# Reshaping a minibinder against the copper-sensing repressor CsoR

The starting design was an 85-residue helical minibinder that laid its first two helices against a largely helical surface of CsoR, a bacterial copper-sensing transcriptional repressor.

Target sequence: MTRTTDLGQETVDNILKRLRRIEGQVRGLQKMVAEGRPCDEVLTQMTATKKAMEAAATLILHEFLNVCAAEVSEGKVNPKKPEEIATMLKKFI

Starting binder sequence: MSEEKEEEEELALLVLKELIKYAFEIMASGDLSYKEVVDEMVDFLKILIAAKSSGVPLSREDWLELLRRFERRVEERRRRRRARQ

The predicted pose of the binder on its target:
Amino acid sequence: MTRTTDLGQETVDNILKRLRRIEGQVRGLQKMVAEGRPCDEVLTQMTATKKAMEAAATLILHEFLNVCAAEVSEGKVNPKKPEEIATMLKKFI
Amino acid sequence: MSEEKEEEEELALLVLKELIKYAFEIMASGDLSYKEVVDEMVDFLKILIAAKSSGVPLSREDWLELLRRFERRVEERRRRRRARQ
């Protein structure tokens, strides 16, 4: 099973940076709710946070697919690999 | 409601499996670079993520059209490459 540490240190660092930004966004949402901000304002920020999470997931998926492509070029792909990848992607979507 | 969700999940798995199988076949054929195939797979995933994020359920026809769109884009790249040879 491909691990995040298999994606390369720069990719790992980028993923972590995005996740730390998302953490800050969630903390901001908590504050807005606690302060009684209008619901439409909270939902707008929640949508921004959701988009940031989707972008982080896309980065992980992109680099995961690059690792899979390298395995194909090295002749290391087993017959079950397409089903394994499809199962993982289905869980995400 | 539960049955429709299970049916969509089964169809999603089928479509994703077919897409990945086709992509690996193209990579193995050498007709396109691995980068070109991965770029198309990522473009497909971005469309799918956006559609699912909207909260609108995808119909059977929506799933099949997404797969056909992916296959058409890959075949267009293959045809252009062959035309330059």
């Amino acid at each position: 099973m491909t691990r995040t540490t298999d994606l390369g240190q720069e990719t790992v660092d980028n993923i972590l940076k995005r996740l730390r930004r998302i953490e800050g966004q969630v903390r901001g949402l908590q504050k807005m709710v606690a302060e009684g901000r209008p619901c439409d304002e909270v939902l707008t920020q929640m949508t921004a946070t959701k988009k940031a999470m989707e972008a982080a997931a896309t980065l992980i998926l992109h680099e995961f697919l690059n690792v899979c492509a390298a395995e194909v070029s090295e002749g290391k792909v087993n017959p079950k690999k397409p089903e394994e990848i499809a199962t993982m992607l289905k869980k995400f979507i | 409601m539960s049955e429709e969700k299970e049916e969509e999940e089964e169809l999603a798995l089928l479509v994703l499996k077919e897409l990945i199988k086709y992509a690996f076949e193209i990579m193995a054929s050498g007709d396109l670079s691995y980068k070109e195939v991965v770029d198309e797979m990522v473009d497909f995933l971005k469309i799918l993520i956006a559609a699912k994020s909207s909260g609108v359920p995808l119909s059977r026809e929506d799933w099949l059209e997404l797969l056909r769109r992916f296959e058409r884009r890959v075949e267009e790249r293959r045809r252009r490459r062959r035309a330059r040879q």

Along binder helix 1, Leu13, Leu16, Lys17 and Ile20 lay against the target stretch from Pro82 to Lys90, while Phe24 and Met27 reached target Val72. Helix 2 ran from Tyr34, beside target Ala69 and Ser73, to Leu48 and Ile49, against target Ile93 and Phe92 respectively. All structures and effects on binding here were computed, and none was tested by experiment. Residues belong to the binder unless identified as the target's.

## Design 1

Lys17Leu left the modelled interface essentially unchanged. Lysine had touched target Glu83, and leucine extended this to target Pro82 and Ala86. The broader nonpolar contact brought no evident benefit, so the starting sequence remained the working design.

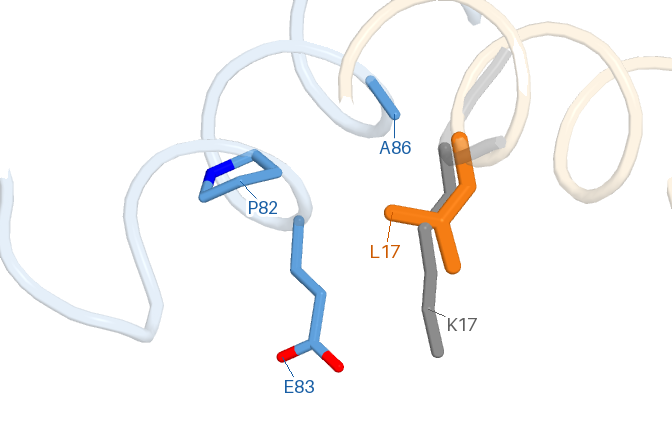
Lys17Leu, with the old side chain in gray, the new one in orange, and target Pro82, Glu83 and Ala86 in blue. These views use one predicted model apiece and draw its polar contacts as dashes; some don't hold up in repeat predictions, and the text doesn't count them.

## Design 2

With Leu13Tyr and Ile49Lys, the modelled interface improved. Tyr13 kept target Ala86 but lost target Lys90, which Ala12 now touched. Lys49 gave up isoleucine's packing on target Glu54, lay against target Phe92 and Ile93, and hydrogen-bonded to the backbone of that phenylalanine. Lysine may suit this spot because its hydrocarbon stem can pack while its amine reaches a carbonyl, although neither mutation was tested alone here. Both entered the working design.

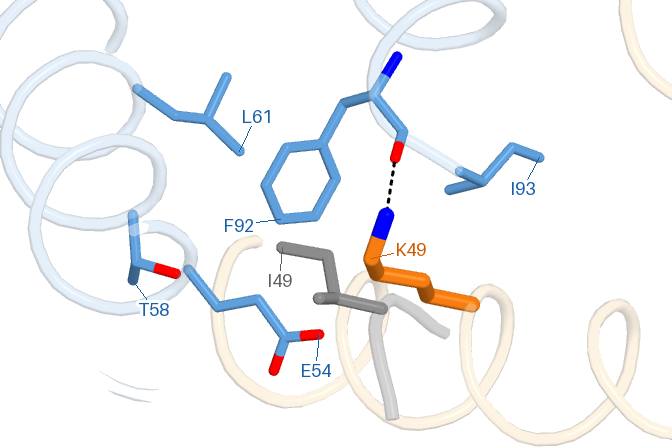
Ile49Lys beside target Glu54, Thr58, Leu61, Phe92 and Ile93.

## Design 3

Lys46Leu improved the modelled interface. Lysine had only grazed target Thr58, whereas leucine settled against both that threonine and target Phe92. As a lone mutation it earned the credit, probably because a branched, nonpolar side chain covered the aromatic ring without bringing a charge along. It was carried forward.

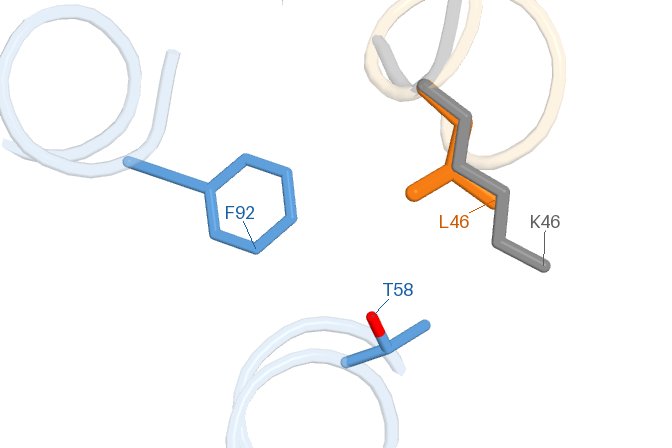
Lys46Leu with target Thr58 and Phe92.

## Design 4

Ile20Val and Met27Ile together produced an improvement in the modelled interface. The smaller Val20 held target Pro82 and Ile85 but released Ala86 and Leu89. Ile27 kept methionine's contacts with target Ala69 and Val72 and added Ser73. Elsewhere, Tyr13 reached target Thr87 and Tyr34 regained packing on target Ser73. Compact side chains may have let the helices seat better, though the two contributions could not be separated. Both joined the working design.

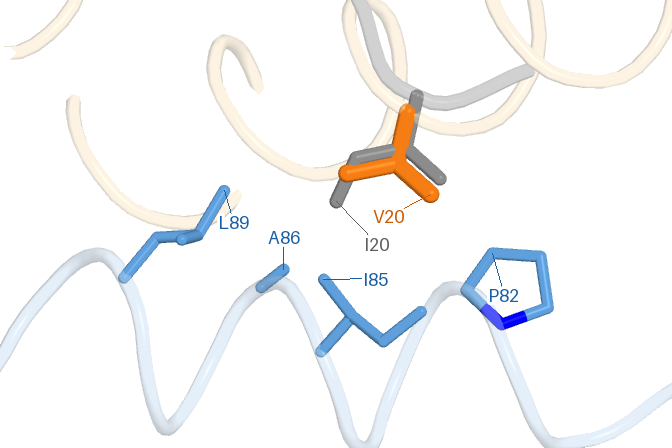
Ile20Val facing target Pro82, Ile85, Ala86 and Leu89.

## Design 5

After Ala12Leu and Phe24Asp, the modelled interface held level. Leu12 reached target Lys90 and Ile93, where alanine had no lasting contact. Asp24 kept target Val72 but lost the ring's contact with target Ile85. A gain at one site may have offset a loss at the other. Neither mutation was kept.

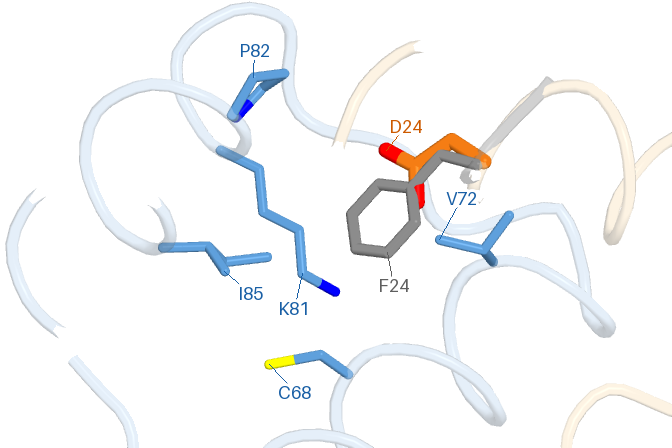
Phe24Asp among target Cys68, Val72, Lys81, Pro82 and Ile85.

## Design 6

Tyr13Gln with Lys17Ala made no appreciable difference to the modelled interface. Glutamine exchanged tyrosine's packing on target Ala86 and Thr87 for hydrogen bonds to target Thr87 and the Glu83 backbone. Ala17 retained target Glu83 but lost Pro82. Hydrogen bonds must compete with water, which may have limited their value, and the pair was set aside.

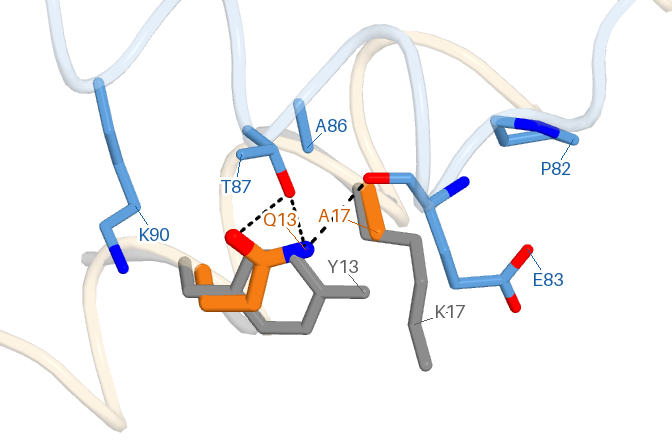
Tyr13Gln and Lys17Ala opposite target Pro82, Glu83, Ala86, Thr87 and Lys90.

## Design 7

With Val20Phe and Tyr34Arg, the modelled interface deteriorated. Phe20 added target Leu65 and Leu89 to valine's contacts, while Arg34 lost tyrosine's contact with target Asn66. The working design's salt bridge from Glu9 to target Lys90 disappeared, as did the hydrogen bond from Asp39 to target His62 and the packing of Leu46 on target Phe92. The larger ring may have shifted the binder, or arginine may have replaced tyrosine poorly. Both were dropped.

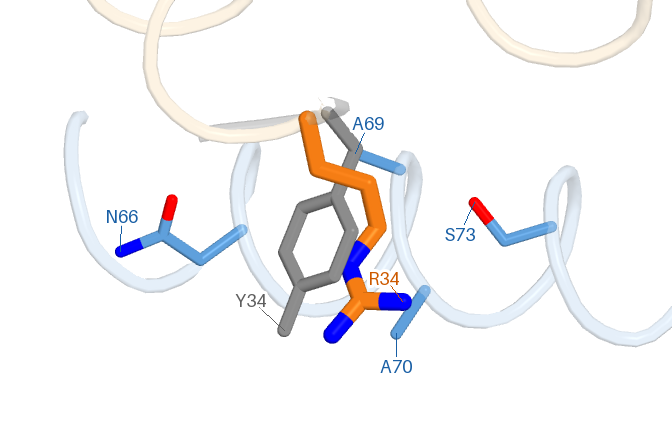
Tyr34Arg against target Asn66, Ala69, Ala70 and Ser73.

## Design 8

Lys17Met left the modelled interface much as it was. Methionine rested on target Pro82 and Glu83 just as lysine had, suggesting that the positive charge mattered little despite the neighbouring glutamate. The working design kept lysine.

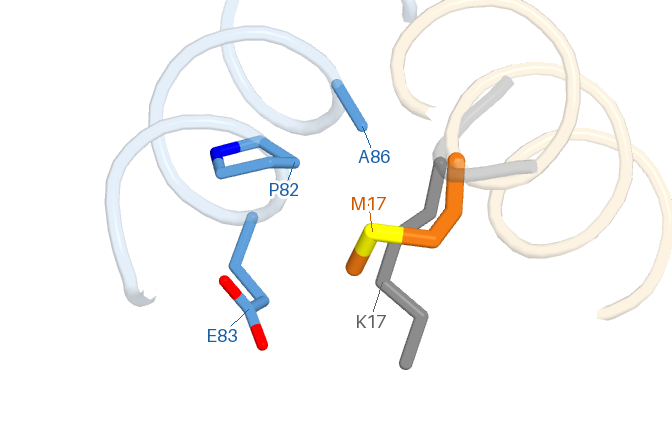
Lys17Met near target Pro82, Glu83 and Ala86.

## Design 9

Tyr13Leu, a return to the starting residue, was neutral for the modelled interface and was not adopted. Leucine kept target Ala86 and traded Thr87 for Lys90. This pointed to Ile49Lys as the likelier source of the gain in design 2, although the surrounding sequence had since changed.

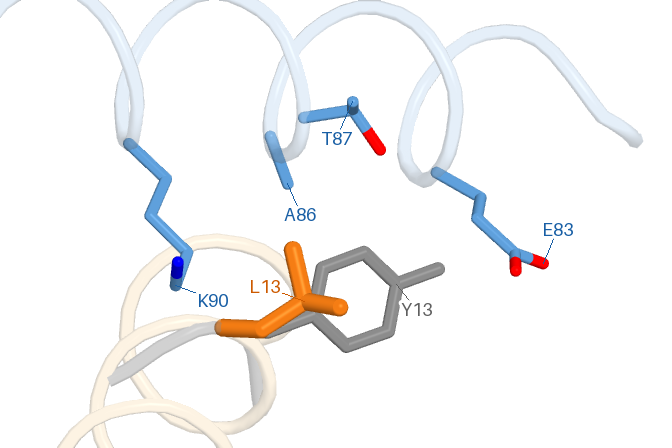
Tyr13Leu alongside target Glu83, Ala86, Thr87 and Lys90.

## Design 10

Ile27Val and Ala28Lys neither improved nor worsened the modelled interface. Val27 stayed on target Val72 and Ser73 but lost Ala69, while Lys28 leaned on target Val72, which alanine had only brushed. Packing seemed merely redistributed, and the working design stood.

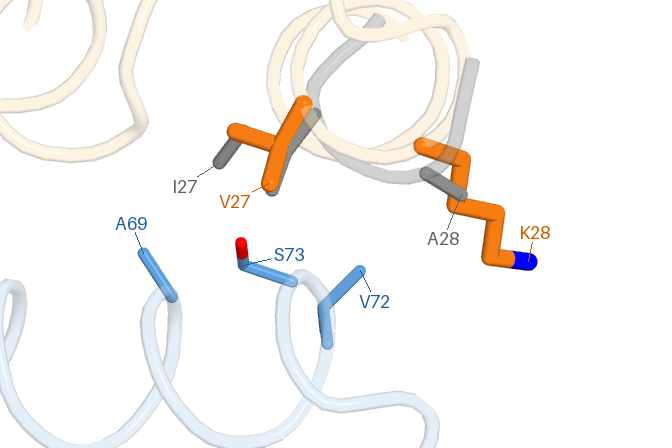
Ile27Val and Ala28Lys around target Ala69, Val72 and Ser73.

## Design 11

Leu16Met and Ile27Trp caused the modelled interface to deteriorate. Met16 kept target Ala86, Leu89 and Lys90 and added Ile93, while Trp27 lost target Ser73. Lys17 came away from target Pro82 and Glu83, and Lys21 also left that proline. Tryptophan's bulk or methionine's longer reach may have unsettled helix 1, and neither was retained.

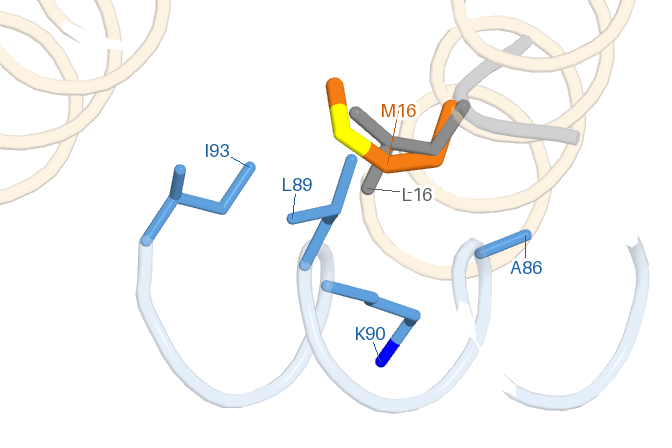
Leu16Met with target Ala86, Leu89, Lys90 and Ile93.

## Design 12

With Tyr13Asn, the modelled interface stayed comparable. Asparagine left target Ala86 and Thr87 to touch and hydrogen-bond with target Lys90, and Lys17 lost its contacts. Position 13 apparently accepted aromatic, aliphatic and polar side chains alike. Tyrosine stayed in the working design.

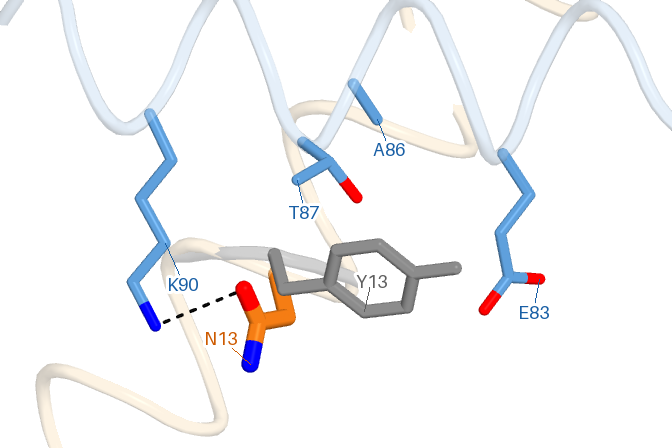
Tyr13Asn beside target Glu83, Ala86, Thr87 and Lys90.

## Design 13

Tyr34Thr and Val42His led to a deterioration of the modelled interface. Tyrosine had spanned target Asn66, Ala69, Ala70 and Ser73, of which threonine reached only Ala69. His42 touched target His62 as valine had, but Asp39 lost its hydrogen bond there. Either reduced coverage or disturbance around the target histidine could have been responsible. The pair was discarded.

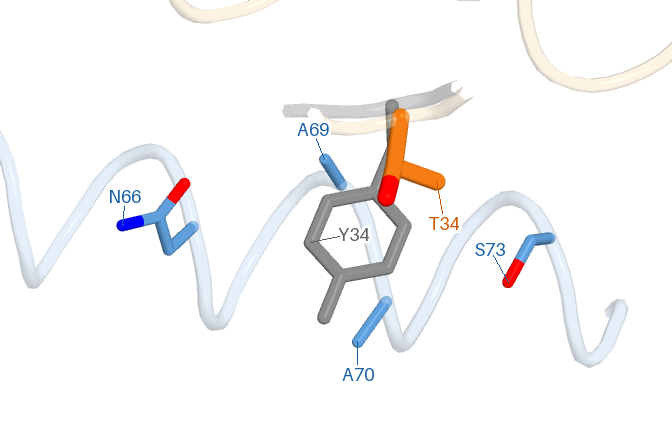
Tyr34Thr facing target Asn66, Ala69, Ala70 and Ser73.

## Design 14

Glu7Arg and Asp62Glu had no discernible effect on the modelled interface. Neither position, in helices 1 and 3 respectively, made a persistent target contact before or after, which probably explains why even a charge reversal was tolerated. They were not carried forward.

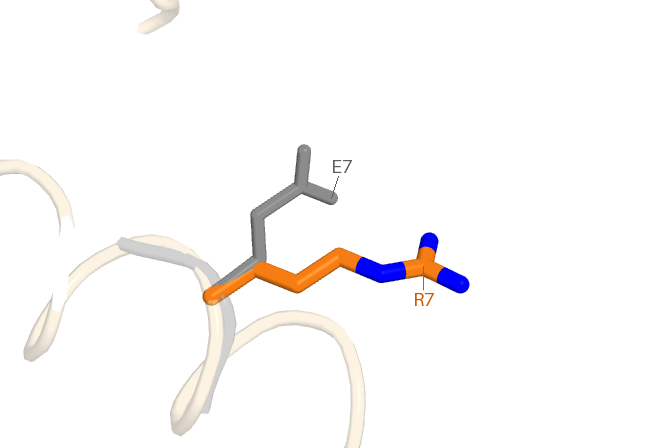
Glu7Arg, with no target residue near enough to be drawn.

## Design 15

When Lys49Leu was paired with Lys52Asp, the modelled interface deteriorated. In the working design, Lys49 by now formed a salt bridge with target Glu54, besides its backbone hydrogen bond and packing at target Phe92 and Ile93. Leucine kept only the contact with target Ile93, and Asp52 scarcely reached that residue, on which Lys52 had rested. Losing the polar links plausibly hurt, as might adding an acid near the target's chain end. Both lysines were retained.

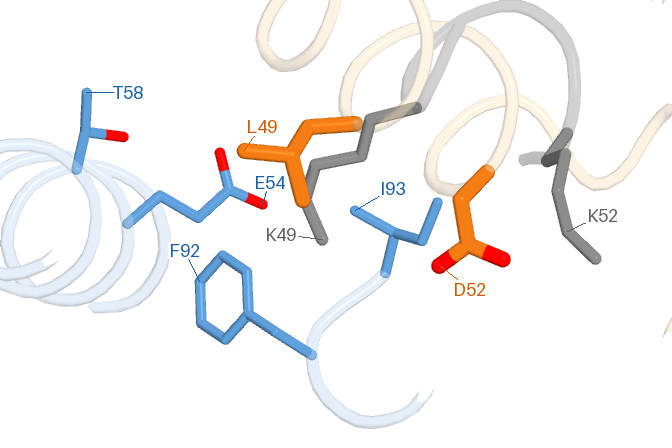
Lys49Leu and Lys52Asp near target Glu54, Thr58, Phe92 and Ile93.

## Design 16

Lys17Ile left the modelled interface on a par with the working design and was passed over. Isoleucine kept target Glu83 and swapped Pro82 for Ala86. Like leucine and methionine, it suggested there was little to gain from a nonpolar side chain here.

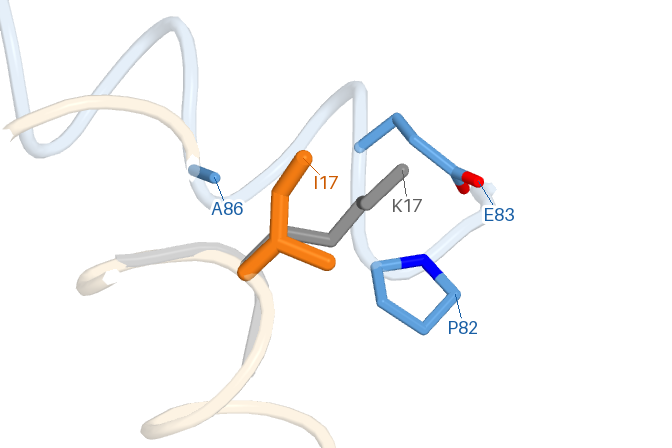
Lys17Ile opposite target Pro82, Glu83 and Ala86.

## Design 17

With Leu48Glu and Lys49Leu, the modelled interface deteriorated sharply. Leu48 had packed against target Ile93, but glutamate found no stable partner. Leu49 touched only target Phe92, without lysine's salt bridge or hydrogen bond, and Glu9 lost its bridge to target Lys90. Design 15 shared Lys49Leu and suffered less, suggesting that a carboxylate at nonpolar position 48 was especially costly, although no design isolated it. Neither mutation was kept.

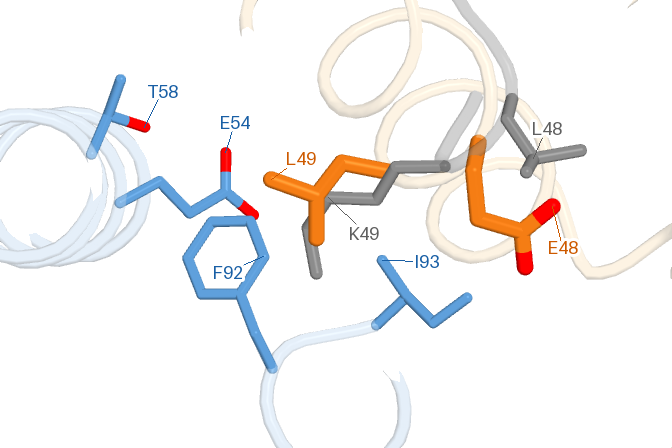
Leu48Glu and Lys49Leu with target Glu54, Thr58, Phe92 and Ile93.

## Design 18

Tyr34Asn and Leu46Tyr made the modelled interface deteriorate. Asn34 kept target Ala69 and hydrogen-bonded to target Ser73, but gave up the rest of tyrosine's packing. Tyr46 preserved leucine's contacts and added a hydrogen bond to target Thr58, while Lys49 stopped packing on target Phe92. The new bonds apparently did not repay the lost packing, and the working design was unchanged.

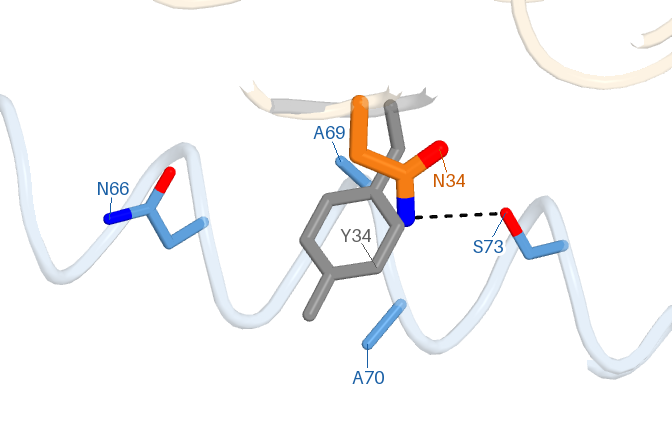
Tyr34Asn against target Asn66, Ala69, Ala70 and Ser73.

## The final design and what CsoR asks of a binder

Design 4 was the best overall, carrying Leu13Tyr, Ile20Val, Met27Ile, Lys46Leu and Ile49Lys. Its modelled interface was far better than that of the starting design and was predicted with confidence.

Final binder sequence: MSEEKEEEEELAYLVLKELVKYAFEIIASGDLSYKEVVDEMVDFLLILKAAKSSGVPLSREDWLELLRRFERRVEERRRRRRARQ

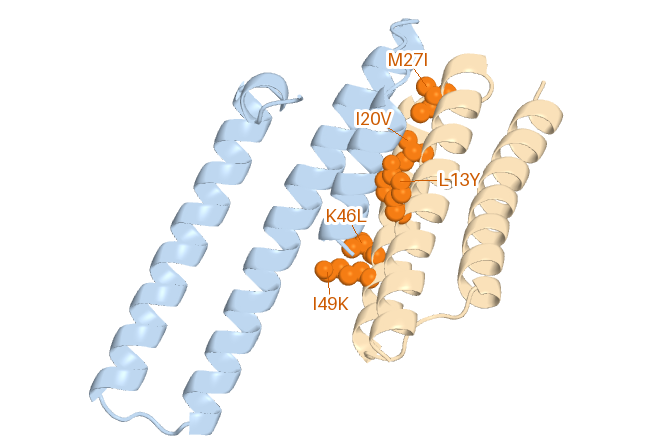
The whole final complex, with the target in pale blue, the binder in pale orange and side chains that differ from the start as orange spheres.

The predictions favored a binder whose helix 2 gathered around target Phe92 and Ile93. Leucine at 46 had the cleanest support, from a single mutation. Paired mutations argued for a nonpolar residue at 48 and for lysine at 49, which could pack, bond to the target backbone and pair with target Glu54 at once. At the other end of the helix, a broad tyrosine at 34 appeared preferable, since every design replacing it deteriorated, though each carried a second mutation.

On helix 1, the models favored compact, branched side chains at 20 and 27, facing target Pro82 and Ile85 and target Ala69 and Val72 respectively, with Leu16 left against target Leu89. Positions 13 and 17 touched the target but tolerated varied chemistry.

The predictions argued against large aromatics at 20 or 27, acids at 48 or 52, leucine at 49 and short side chains at 34, all judged from paired mutations. Extra contacts or hydrogen bonds did not by themselves improve predicted binding, particularly where existing ones were lost in exchange.